# Minibinder variants against ribosomal protein uL18

The target was large ribosomal subunit protein uL18.

Target sequence: MKATRKQSTRRRHSRIRRRVKGTAERPRLAVYRSNNHIYAQVIDDYKHHTLAAASTLDADLKGEDSSSTKDASAQVGKLIAERSLAKGVKQVVFDRGGKLYHGRVAALAEAAREAGLDF

Starting binder sequence: SEEERLNYLHHALYGYIIDKIFDRLREEESEDPRADLRNFAIEFFGGELTEKQLESLTDFLVDIYENQVKDEEEAAQ

The predicted pose of the binder on its target:
């Protein structure tokens, strides 16, 4: 039964889906969160291609999941920056995806900037 | 290993597919996001996943979707 529920309709219609778009020369640095992990991707939106990805699921980063989420986010930020730079990508457009610039998102962004990404 | 293969699938699926799936869920005003996310995972992989892999990927998508909705609600407050 697909009668539009008021709560679903209210939520959908109150959201503007304007998105930052990245190109091959200045890709989009996108951030996503789950309960226990944070994910970063550098995306060329016109070719629908992910140029670099990093997350707390990476084997290099899984040793200390219980110690700090901000530290883990900073490690992901550093890693996505290193991987992007290895692909020749220095300039990105940061896309916080409707999240507040705070906590884990900010820690990731600050570490990426410190490691050499320009945004 | 099986865990490493699941991690690779999560990274490969993650950026491009997640954006498309979330936009579709919003446009369709889904009343059962978990079921819809499971169907999207099947659609994108063409049935190549074992049932255990599919359940793990669905859990991943639901987790990210629920956190995205929560983050958007907090930002709108």

All structures and binding effects here were computed rather than measured, and they may be mistaken.

## Round 1

With L to V at position 25, E to A at position 27 and D to P at position 71 installed, the design was predicted to bind far worse than the start, which remained the current lead. No reliable complex emerged. Binder L25 and E27 had made no lasting contact, but D71 had formed a salt bridge with target R33 and rested against target K99. Proline removed that charge and may have distorted helix 4, although the three replacements were not tested separately.

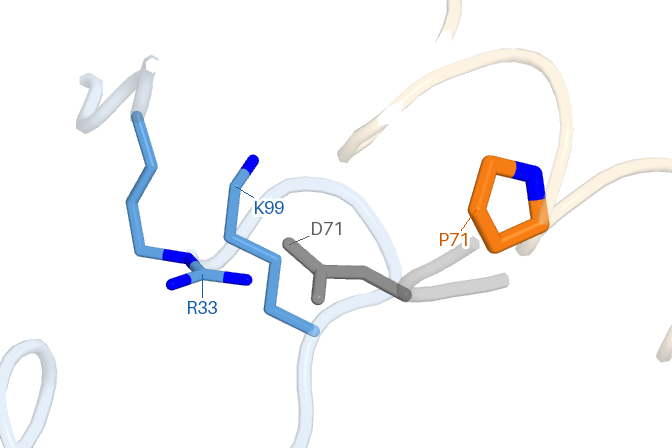
D to P at position 71, overlaid on the earlier pose, with the old side chain gray, the new one orange and target R33 and K99 blue. Here and below, any dashes link polar atoms that lie close in one sampled model; only those that persist from model to model count as bonds in the text.

## Round 2

The predicted effect of Y to P at position 14 was an improvement, and the variant became the current lead. The binder's loop tyrosine had lain against target Y32, Y39 and Q41 and hydrogen-bonded to the Y32 backbone. Proline only grazed target Q41 and T50, but the backbone of binder L13 gained a hydrogen bond to target Q41. Proline restricts backbone motion, so a better-positioned loop may have outweighed the lost packing.

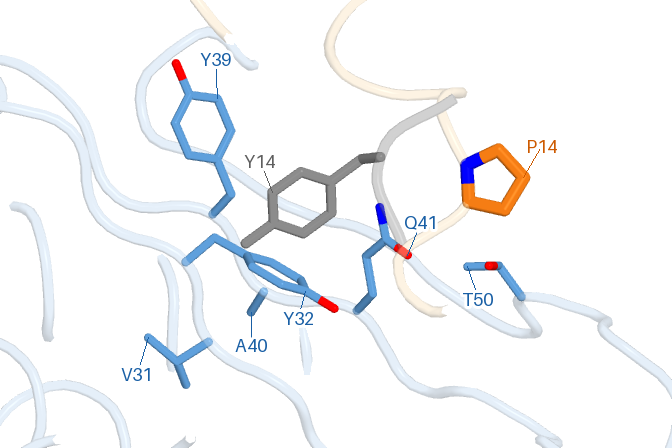
Y to P at position 14, near target Y32, Y39, Q41 and T50.

## Round 3

The variant with P to N at position 14, Y to Q at position 16 and F to M at position 60 was compared with the current lead. Its predicted binding was better, and it was carried forward.

In a shifted pose, binder N14 met target A53, while position 16 traded packing against target H48 for a backbone hydrogen bond to target Q41. Binder M60 kept the hydrophobic contact with target Y39, and binder D19 gained a salt bridge to target R19. No single replacement could be credited.

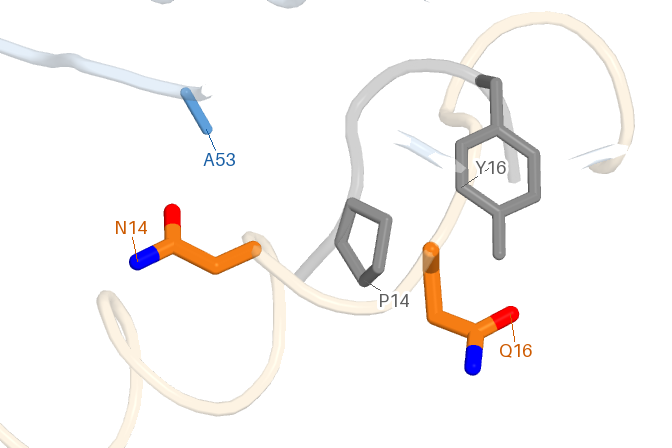
Y to Q at position 16 and P to N at position 14, with target A53 and the old binder overlaid on the new pose.

## Round 4

I to H at position 18 was annotated as strongly affinity-reducing in the prediction and was dropped. The binder's isoleucine had packed against target Y32 and Q41, with its backbone hydrogen-bonded to the latter. The variant could not be placed with confidence. A flat, polar imidazole probably fitted poorly where a branched hydrocarbon had sat.

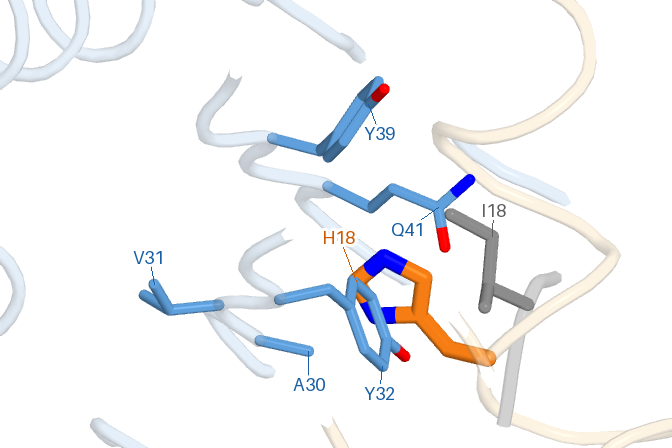
I to H at position 18, overlaid on the earlier pose near target Y32, Y39 and Q41.

## Round 5

With H to N at position 10 installed, the design was modelled as a superior binder and became the current lead. In helix 1, histidine had touched target L57 and hydrogen-bonded to target D58, whereas the smaller asparagine kept only the L57 contact. Elsewhere, binder E29 gained a salt bridge with target R10. That pair may have helped, but the local contacts did not explain the gain.

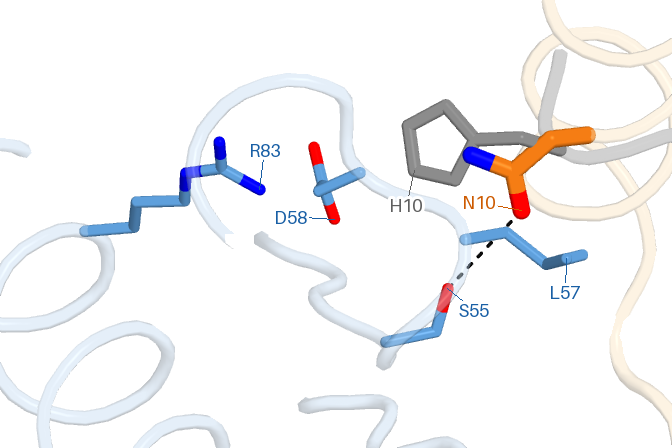
H to N at position 10, near target S55, L57, D58 and R83.

## Round 6

The computed effect of N to P at position 14 with I to Y at position 17 was a reduction in binding, so the current lead stood. Binder N14 had contacted target A53 and made a backbone hydrogen bond to target T50, while proline only brushed target Q41 and T50. Binder I17 had nestled against target I43, H48 and H49, but tyrosine scarcely reached H48.

The pose moved, and binder Q16 and I18 lost their backbone hydrogen bonds to target Q41. New ones from binder G15 to target Y32 and Q41 apparently did not compensate.

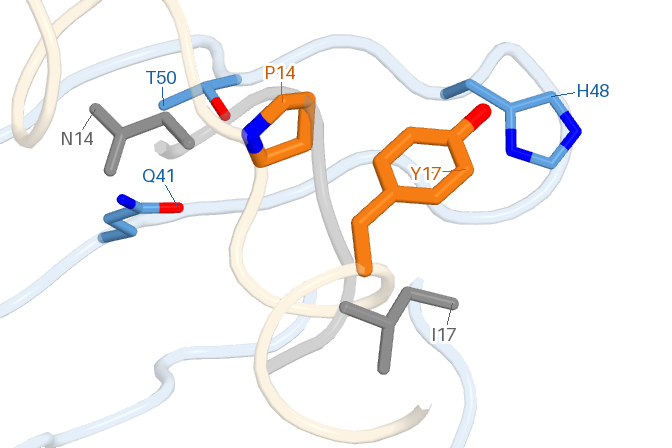
I to Y at position 17 and N to P at position 14, near target Q41, H48 and T50, with the old binder overlaid on the new pose.

## Round 7

The variant with L to Y at position 13, I to Q at position 18 and D to Q at position 63 was assessed. Its predicted binding was far worse, with no dependable pose, and it was set aside. Binder L13 had packed against target Y39, I18 against target Y32 and Q41, and D63 against target S34 and N35, with hydrogen bonds to N35. A polar residue at position 18 echoed round 4, though either other replacement could also have contributed.

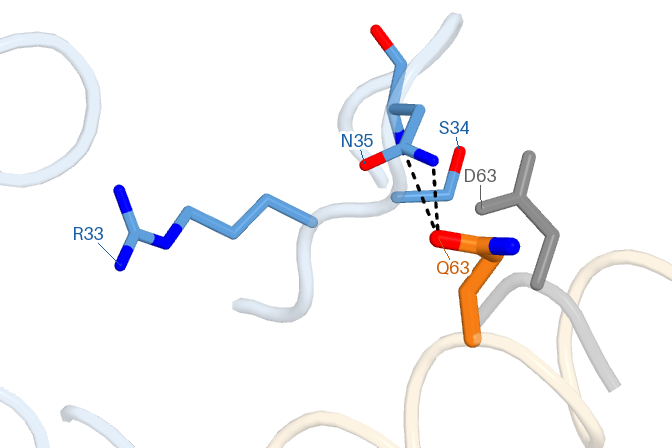
D to Q at position 63, near target R33, S34 and N35.

## Round 8

D to L at position 71 was annotated as sharply lowering predicted affinity, and aspartate was kept. Leucine could not form the salt bridge with target R33, which it hardly touched, and it lost the contact with target K99. Binder Q68 and E72 also let go of target G97 and G98, and binder E29 of target R10. This single replacement suggested that the basic R33 and K99 patch favored a carboxylate over a similarly sized hydrocarbon.

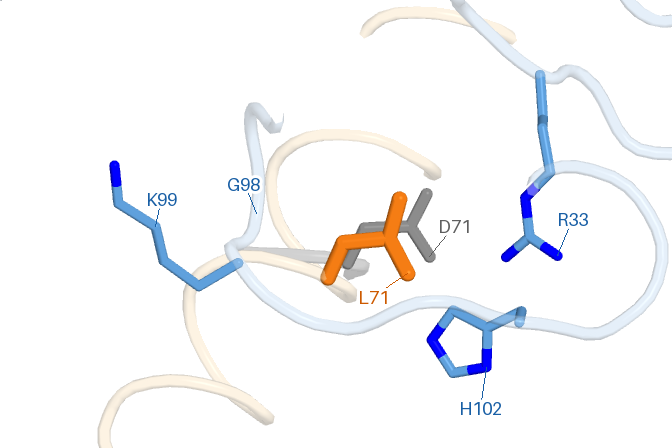
D to L at position 71, near target R33, G98, K99 and H102.

## Round 9

With N to P at position 14, Q to Y at position 16, I to Y at position 17 and R to M at position 26 installed, the design was predicted to be a superior binder and became the current lead.

Binder Y16 lay against target D45 and H48 and hydrogen-bonded to the histidine, which binder Y17 also contacted. Binder P14 made only light contacts, and position 26 still made no lasting ones. As the pose shifted, binder I18 left target Y32 and Q41, while binder L6 reached target L57 and D58, and binder L9 reached target Y39.

The replacements at 14 and 17 had lost in round 6, so the added pair reversed that outcome. Its contacts made Y16 the likelier contributor.

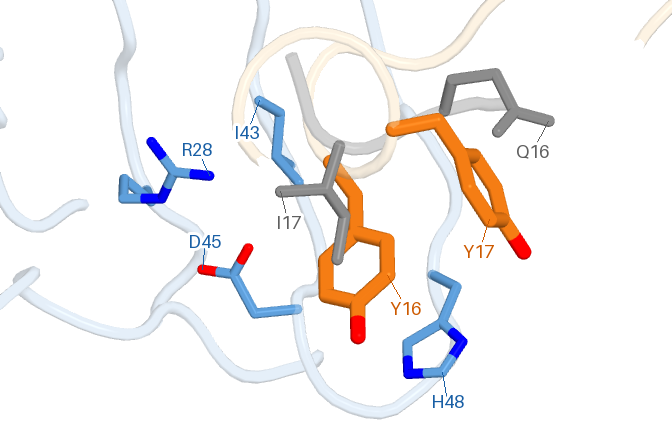
I to Y at position 17 and Q to Y at position 16, near target D45 and H48, with the old binder overlaid on the new pose.

## Round 10

The modelled effect of N to F at position 10 with D to E at position 63 was improved binding, and both were carried forward. Binder N10 had by now touched only target A53. Phenylalanine spread across target Y32, Y39, Q41 and A53, and its backbone hydrogen-bonded to Q41. Binder N7 gained a hydrogen bond to target S55, though binder L9 lost contacts.

Binder E63 stayed against target S34 and N35, keeping the hydrogen bond to the N35 backbone but not its side chain. Covering the tyrosine-rich strand surface with an aromatic ring seemed the more plausible benefit.

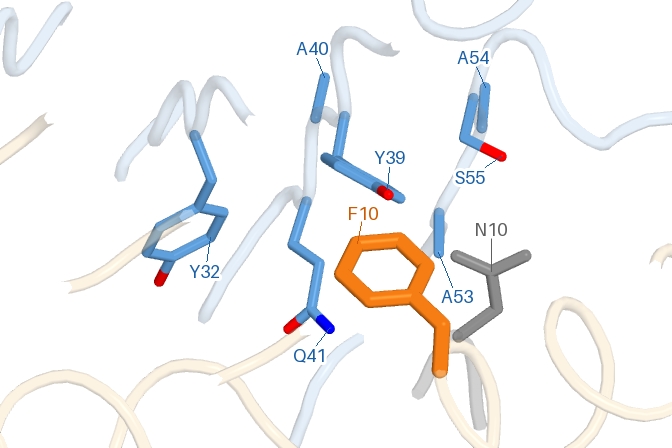
N to F at position 10, near target Y32, Y39, Q41 and A53.

## Round 11

The variant with F to L at position 10 and D to L at position 23 was compared with the current lead. Its computed binding was far worse, and it was discarded. Binder L10 reached only target Y39, and position 23 lost its salt bridges to target R17 and R19. Both the reduced coverage and the missing charge probably mattered, despite a new salt bridge between binder E72 and target R19.

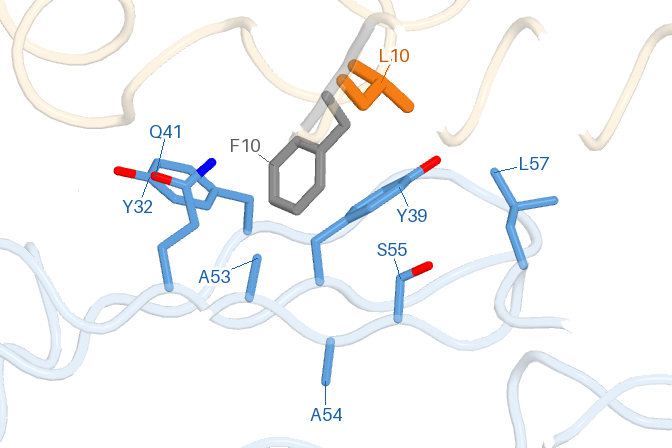
F to L at position 10, near target Y32, Y39, Q41 and A53.

## Round 12

Together, E to F at position 3, G to K at position 15, M to N at position 26 and Q to E at position 68 were predicted to be strongly affinity-reducing. None was kept, and the variant had no convincing placement.

The backbone of binder G15 had hydrogen-bonded to target Q41 and T50, a close approach that lysine may have blocked. Binder Q68 had hydrogen-bonded to target K99 and the G97 backbone, and glutamate lacks its amide donor. Binder E3 had rested on target L57, while binder M26 had skimmed target H13. The cause remained unresolved.

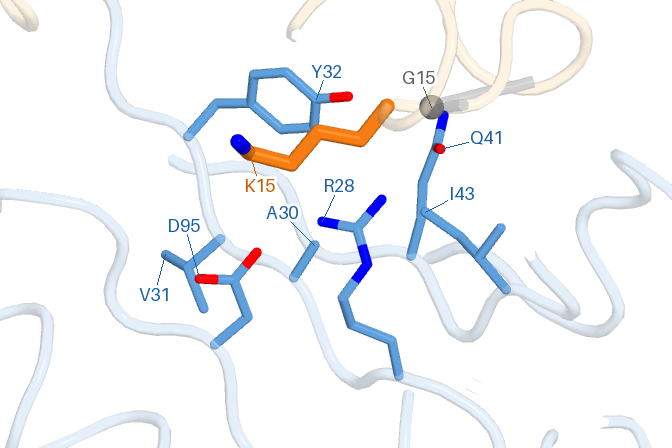
G to K at position 15, near target R28, Y32, Q41 and I43.

## Round 13

With E to D at position 29 installed, the design was predicted to be a roughly equivalent binder, leaving the current lead unchanged. The binder's loop glutamate had grazed target T9, R11 and H13, and the shorter aspartate settled against T9. Charge was preserved, and side-chain length seemed to matter little at this loosely engaged position.

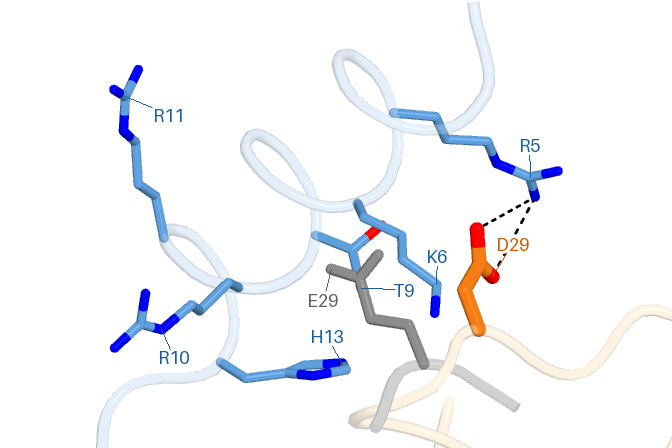
E to D at position 29, near target T9, R11 and H13.

## Round 14

The predicted effect of N to F at position 7 with Y to M at position 17 was a large reduction in binding, and neither was retained. Binder F7 still lay against target L57 and D58 but could not reproduce asparagine's hydrogen bonds to target S55 and D58. Position 17 lost target H48, while binder L6 and F10 lost target L57 and Q41, respectively. The bulky ring may have unsettled helix 1, although its effect was not isolated.

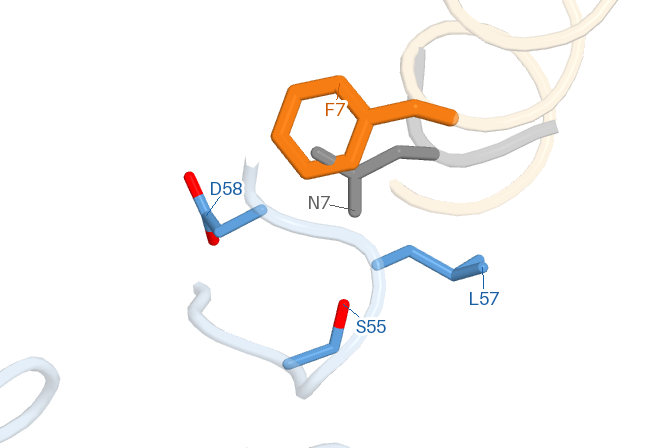
N to F at position 7, near target S55, L57 and D58.

## Round 15

The variant with E to T at position 3 and M to Y at position 26 was assessed. Its modelled binding was about the same, so the current lead stayed. Binder T3 kept the contact with target L57, suggesting that charge was unnecessary there. Binder Y26 leaned on target R12, where methionine had only brushed target H13, but binder Q68 lost its hydrogen bond to target K99. These changes may have offset each other.

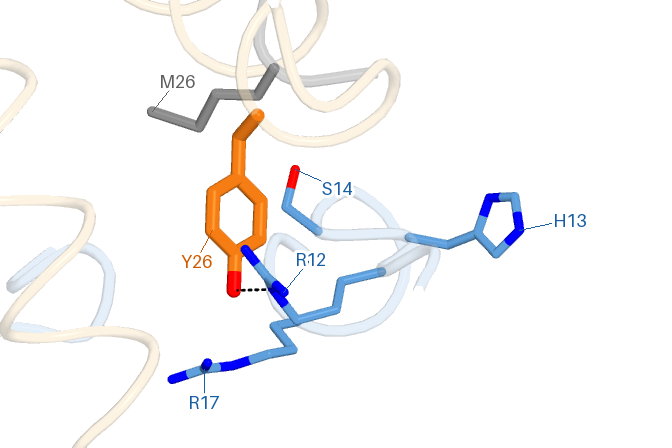
M to Y at position 26, near target R12, H13, S14 and R17.

## Round 16

F to K at position 10, H to W at position 11 and A to W at position 76 were jointly annotated as reducing predicted affinity and were not adopted. Binder K10 gave up phenylalanine's broad packing for a glancing contact with target L57. Position 11 moved from target A53 to D58 and R83, and binder W76 found target H13. The pose shifted, pulling binder E3 and L6 off target L57 and binder N7 off target S55. The tryptophan contacts apparently could not repay these losses.

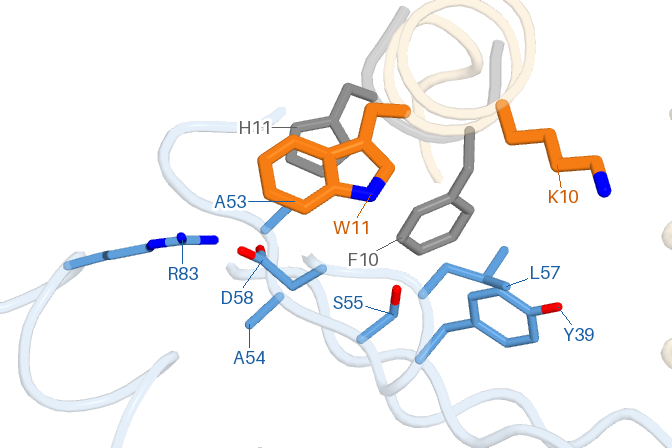
H to W at position 11 and F to K at position 10, near target A53, L57, D58 and R83, with the old binder overlaid on the new pose.

## The resulting design and what uL18 wants

The best design overall came from round 10 and was predicted to bind far better than the start, with a confidently modelled interface. It differed from the start by carrying F10, P14, Y17, M26, M60 and E63.

Final binder sequence: SEEERLNYLFHALPGYYIDKIFDRLMEEESEDPRADLRNFAIEFFGGELTEKQLESLTDMLVEIYENQVKDEEEAAQ

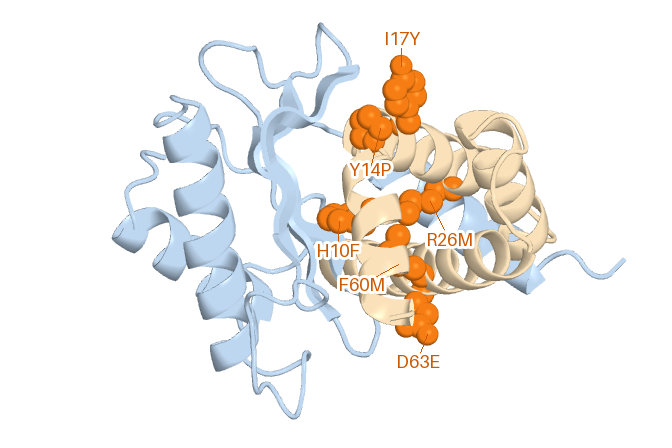
The final complex, with the target pale blue, the binder pale orange and side chains that differ from the start as orange spheres.

The predictions favored hydrophobic cover over target Y32 and Y39, supplied by an aromatic ring at binder position 10 alongside M60 and I64. They favored a close backbone approach to target Q41 at binder positions 10, 13 and 15, with glycine at 15, and tyrosines at 16 and 17 together against target H48.

Around this center, the preferred design paired acids with target arginines: binder D19 with R19 and R28, binder D23 with R17 and R19, and, most directly tested, binder D71 with R33. Polar side chains supplied hydrogen bonds, from binder N7 to target S55 and D58, binder E63 to target N35, and binder Q68 to target G97 and K99.

The predictions argued against removing the charge at binder position 71, or making position 18 polar while it packed against target Y32. On the weaker evidence of combined replacements, they also disfavored leucine or lysine at 10, leucine at 23, and bulk at 7 or 15. Binder positions 3, 26 and 29 tolerated some variation, while the value of proline at 14 appeared to depend on its neighbors.